The target is the SpoIIAA-like protein from Halostagnicola kamekurae.

Target sequence: MPIAKVECVRSMLYTPLFTVDKEQLLWQECLCDLQSIAPDMAYYESDAITIEWDQSIEAVVMDWHSFASGDAYRNALEKGLDLVEEKGATNWLADLRDLGTVTQDDQEWTQEEWHPRAFDTTLSNIAVLQPESVVANMSVDDLVEEFGSNDNKSRIFSDRDEAESWLKAR

Starting minibinder: DKEKLFEKIKELLDRKAEGGSEEERKNAKYQAEKFREMAEKKGESEKALKKLYNELKGMTLQEVFMILFFLIFFMH

All structures and binding changes described here are computed predictions, not measurements.

The first variant swaps M to Q at position 38, in the binder's second helix. Its predicted binding is equivalent to that of the parent, meaning the best design so far. M38 only grazes the target's H115, and Q38 makes no lasting contact. The binder's I72 also loses its packing on target Q111, and its F73 loses a backbone hydrogen bond to H115, at no apparent cost. The parent stays.

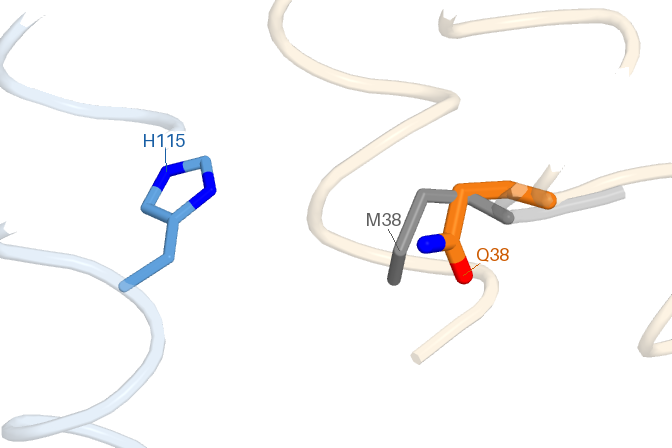
M to Q at position 38 near H115, with the old side chain in gray, the new one in orange and target residues in blue. These views use one predicted model apiece and draw its polar contacts as dashes; the discussion ignores those that don't recur across predictions.

Swapping Y to E at position 30, in the same helix, hurts predicted binding. Y30 rests against the target's E108 and hydrogen-bonds to its E112. The variant cannot be placed reliably on the target, so its contacts are unknown, but trading a ring for a negative charge beside two glutamates plausibly causes repulsion. Y30 stays.

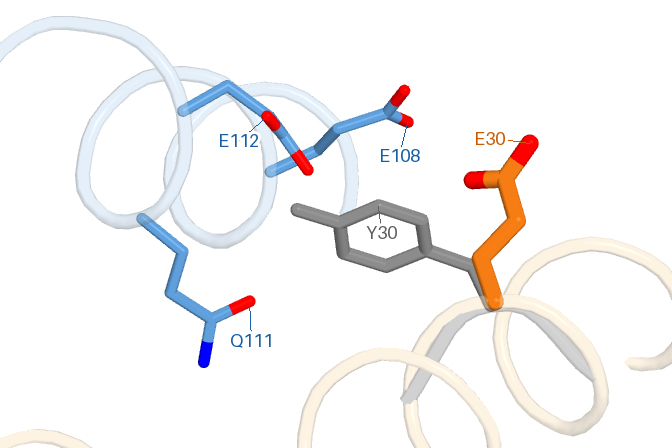
Y to E at position 30, laid onto the parent's pose, with target E108, Q111 and E112.

When F to M at position 65, F to L at position 73 and H to R at position 76 are applied together, binding is expected to persist about unchanged. In the binder's fourth helix, M65 brushes target Q104 just as F65 does. L73 gives up the ring's packing on target W114 and I126 and picks up T110, keeping both its packing and its backbone hydrogen bond to H115. At the binder's tip, R76 lies against target F119 as H76 does. Individual effects could be cancelling out, and none of these swaps is kept.

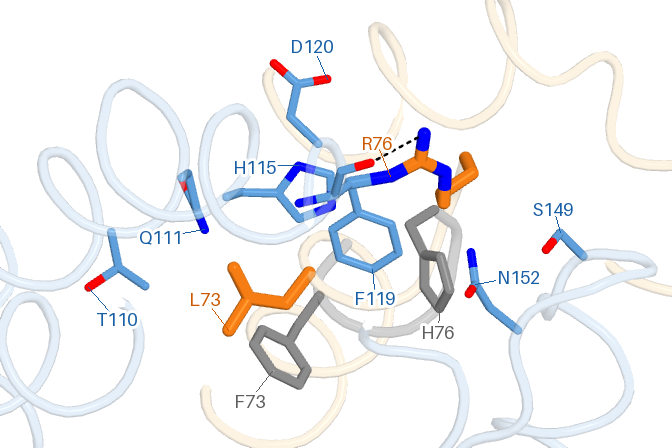
F to L at position 73 and H to R at position 76, with target residues including T110, H115 and F119.

Y to H at position 30 is predicted to be neutral for binding. H30 still leans on the target's E108 but lacks the hydrogen bond to E112, so that particular bond looks dispensable. Unlike glutamate, histidine offers a flat, polar ring with no negative charge, which may be enough beside this acidic patch. The parent keeps Y30.

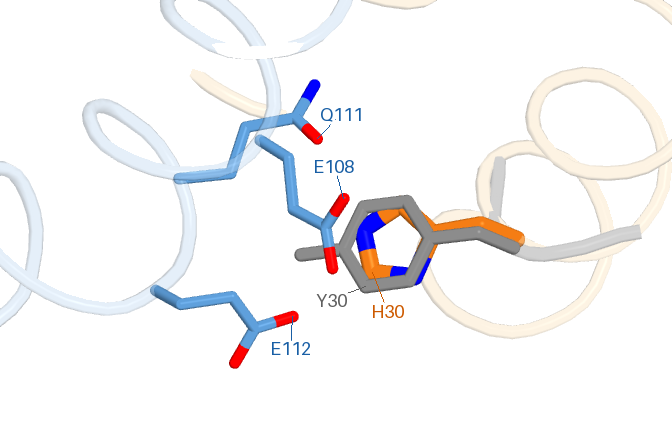
Y to H at position 30, with target E108, Q111 and E112.

With E to V at position 44, in the loop between the binder's second and third helices, predicted binding is stronger than the parent's. Both side chains touch the target's F147. Valine is probably the better partner, since it puts a small hydrocarbon group against the ring and removes a charge next to the target's acidic E146.

Contacts change elsewhere too. The binder's E63 gains a hydrogen bond and packing with target S133, and its M66 reaches G100. Meanwhile, its K42 loses a hydrogen bond to the F147 backbone, F69 leaves target T110 and H76 leaves target F119. The benefit may therefore not be purely local. This variant becomes the parent.

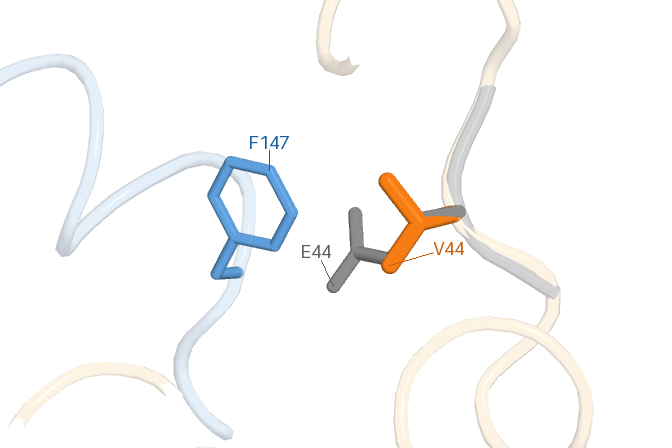
E to V at position 44 beside target F147, with the old binder laid onto the new pose.

E to I at position 55, in the third helix, is predicted to improve binding. E55 hydrogen-bonds to the target's S139, whereas I55 sits against its N137 and L143. A branched nonpolar side chain suits a leucine neighbor and is easier to shield from water than a carboxylate, which may outweigh the lost bond. The binder's K51 and L52 come off L143 and its E63 stops packing on S133, while its I67 picks up target M138. I55 is carried forward.

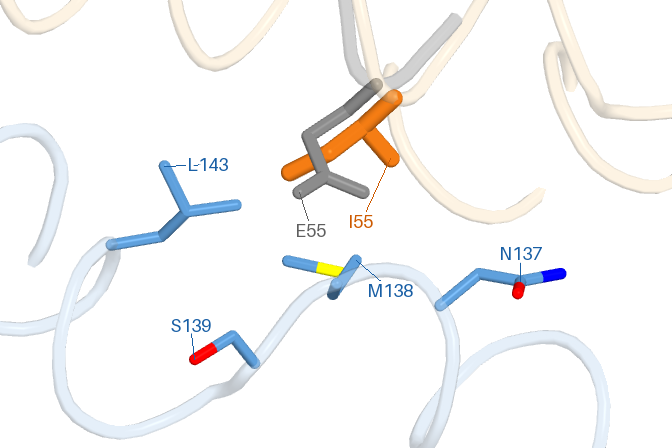
E to I at position 55, with target N137, M138, S139 and L143.

The variant with Y to F at position 30 is predicted to bind far worse than the parent. By now Y30 lies against the target's Q104, Q107 and E108, and F30 touches the same residues. Elsewhere, the binder's E23 loses a hydrogen bond to the Q104 backbone, and its K34 gains packing on target Q111. These contacts do not explain so large a drop. Since histidine is tolerated in an earlier parent and glutamate is not, this polar surface may prefer an uncharged ring with a polar group. Y30 is retained.

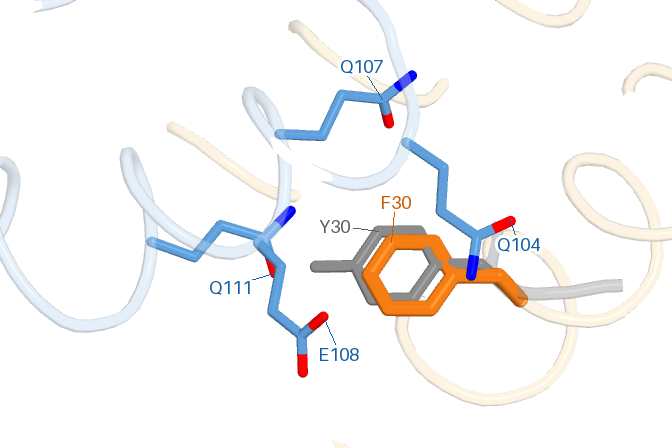
Y to F at position 30, with target Q104, Q107, E108 and Q111.

Swapping L to Y at position 49, in the third helix, weakens predicted binding. L49 packs against the target's F147, but Y49 has no consistent contact with the target, and the bond from binder E23 to the Q104 backbone disappears here too. The larger, stiffer tyrosine may simply not fit where leucine does. The parent keeps L49.

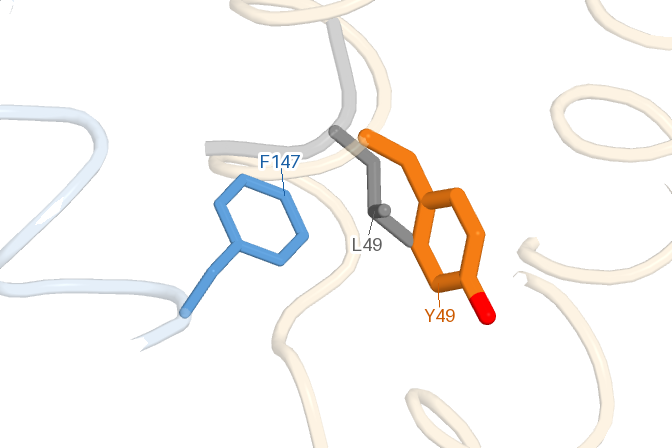
L to Y at position 49, with target F147.

When H to Q at position 76 is applied, binding to the target is expected to strengthen. The old and new terminal residues both pack against the target's H115, so the local contact does not explain the gain, although a flexible amide is a reasonable partner for histidine. Farther away, the binder's M38 reaches target F147, and its K47 packs on and forms a salt bridge with target E146. Its K42 loses a hydrogen bond to the target's G148 backbone, and its F73 comes away from W114 and H115. Q76 joins the parent.

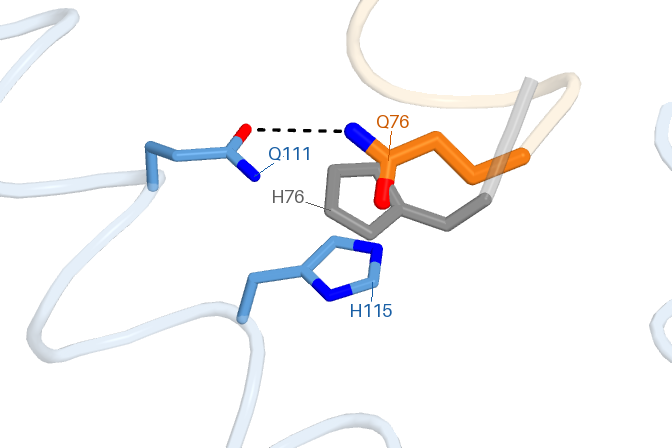
H to Q at position 76, with target Q111 and H115.

M to Q at position 66, I to L at position 67 and F to V at position 73, all in the fourth helix, are together predicted to be beneficial for binding. Q66 loses methionine's contact with target G100 but keeps the packing on Q130, P131 and V134, along with the backbone hydrogen bond to Q130. L67 covers V134 as I67 does. F73 packs on the target's Q107, T110 and Q111, whereas V73 only skims these and H115.

The binder's F74 gains contact with target W114, and its N27 loses a hydrogen bond to Q107. Less bulk at 73 might let the neighboring ring settle in, but the credit cannot be assigned to any one swap. All three are carried forward.

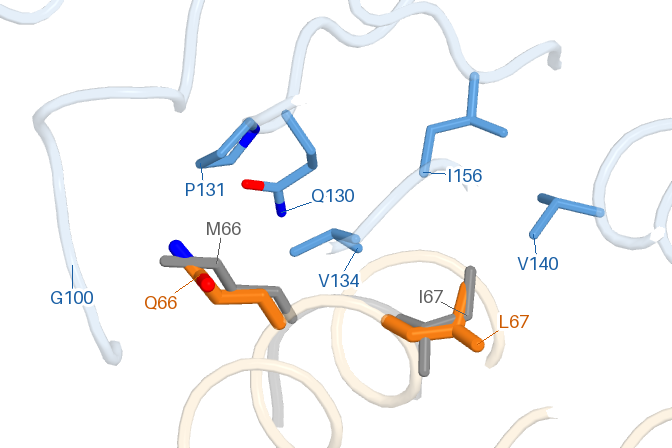
M to Q at position 66 and I to L at position 67, with target residues including G100, Q130, P131 and V134.

With S to H at position 45, predicted binding is on par with the parent's. This loop serine hardly reaches the target's E146, and histidine finds no stable partner. The position appears to contribute little despite being next to V44, and S45 stays.

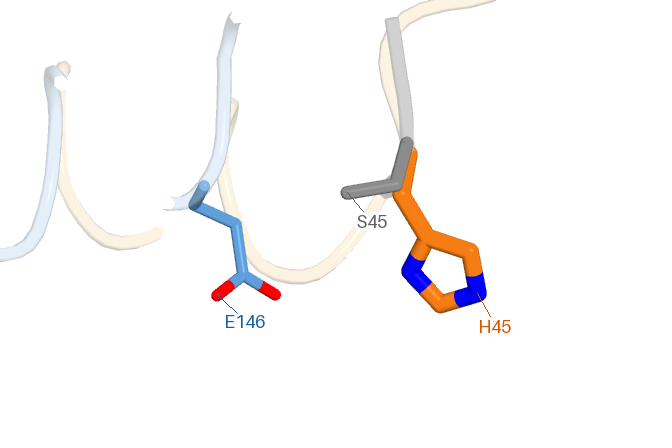
S to H at position 45, with target E146.

E to Q at position 63, in the fourth helix, makes no difference to predicted binding. Both residues hydrogen-bond to the target's S133 and pack against S133 and V134. A serine can pair with either an amide or a carboxylate, so the charge seems unnecessary. The parent is unchanged.

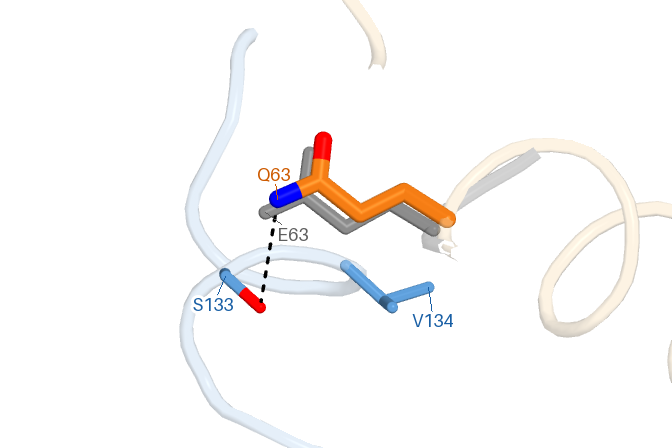
E to Q at position 63, with target S133 and V134.

The variant with F to L at position 35, in the second helix, comes out equivalent in predicted binding. Leucine takes over the packing on target F147, suggesting that nonpolar bulk is enough here without a ring. The binder's N27 regains its hydrogen bond to target Q107, and its Y30 packs on E108 and bonds to that residue's backbone, with no net benefit. F35 stays.

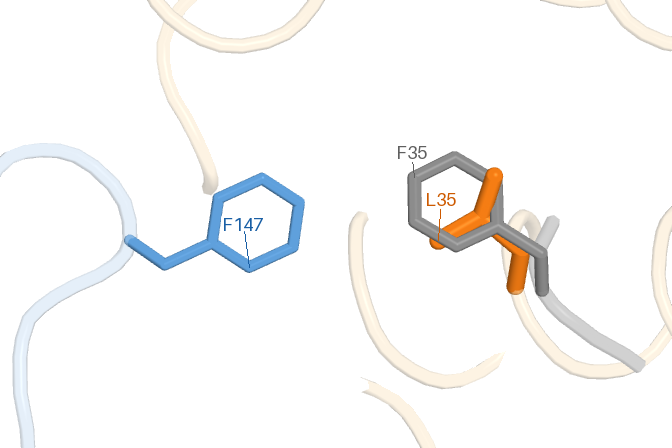
F to L at position 35, with target F147.

Swapping V to I at position 73 neither helps nor hurts predicted binding. The longer isoleucine turns valine's glancing contacts into real packing on the target's T110 and Q111, and the binder's backbone here hydrogen-bonds to H115. Closer contact at this position evidently need not mean a better design. V73 remains.

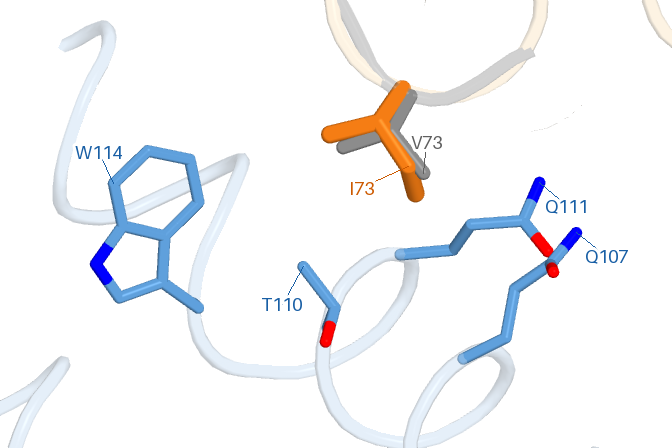
V to I at position 73, with target Q107, T110, Q111 and W114.

When F to Y at position 65 is applied, binding is expected to stay about the same. Either ring lies against the target's T101, and the added hydroxyl makes no hydrogen bond to the target. It seems to matter much less here than at binder position 30. F65 is kept.

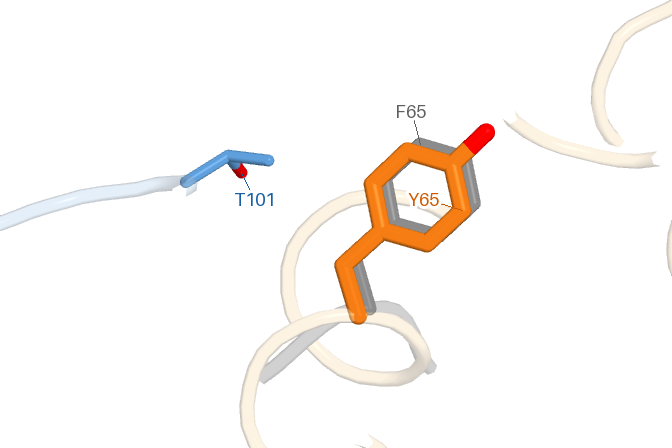
F to Y at position 65, with target T101.

L to I at position 61, early in the fourth helix, is modelled as neutral for binding. Neither side chain stays in touch with the target, so exchanging these similar residues has little to act on. The parent stands.

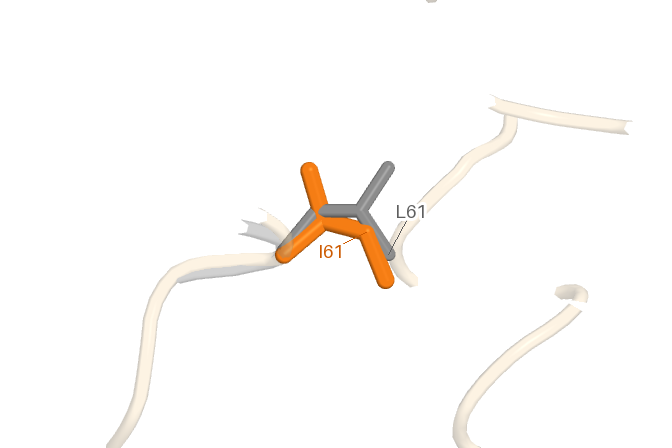
L to I at position 61, with no target residue close enough to be drawn.

With L to A at position 52, in the third helix, predicted binding is level with the parent's. Alanine still touches the target's L143 and also meets F147, perhaps because a smaller side chain allows a closer approach. The binder's L71 and M75 lose F147, while its V73 gains a backbone hydrogen bond to target H115. These changes may offset each other, and L52 stays.

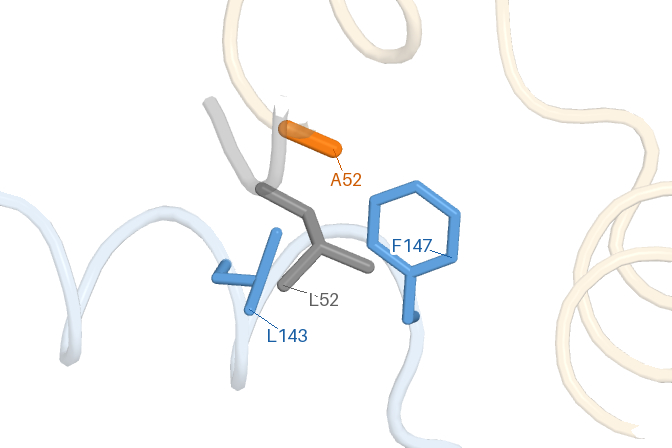
L to A at position 52, with target L143 and F147.

The best design overall is the parent completed by the swaps at 66, 67 and 73. It carries V44, I55, Q66, L67, V73 and Q76, has a confidently modelled interface and is predicted to bind far better than the starting binder.

Final minibinder: DKEKLFEKIKELLDRKAEGGSEEERKNAKYQAEKFREMAEKKGVSEKALKKLYNILKGMTLQEVFQLLFFLIVFMQ

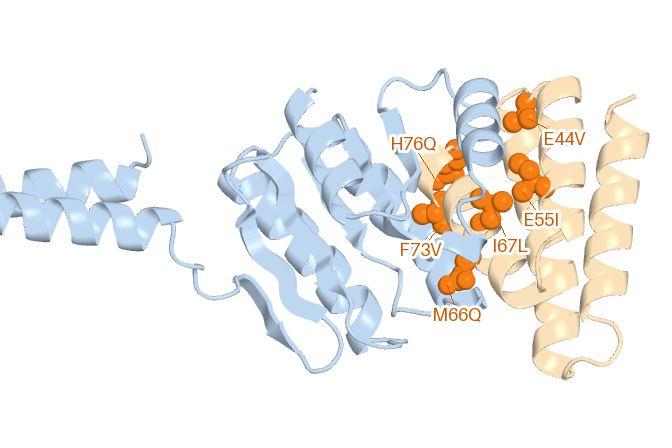
The final complex, with the target in pale blue, the binder in pale orange and side chains that differ from the start as orange spheres.

For this target, the predictions favor nonpolar cover over its L143 and F147. The binder's F35, M38, V44, A48, L71 and M75 surround F147, while L52 and I55 meet L143. Branched hydrophobic residues are preferred to glutamate at 44 and 55, and smaller side chains are tolerated at 35 and 52.

The binder's fourth helix supplies the aromatic core, although these rings are never swapped here. F69 meets target L96, V102 and Q107, F70 meets V128 and S154 through I156, and F74 meets W114, I126 and V128. Position 73 needs no ring, and valine or isoleucine serves.

Around that core, the predictions favor polar partners: binder E or Q at 63 for target S133, Q76 for H115, and Y30 for the surface around Q104. Binder position 66 holds target Q130 through its backbone, with either M or Q. The swaps to avoid are glutamate or phenylalanine at 30 and tyrosine at 49, while those tried at 45, 61 and 65 offer no predicted gain.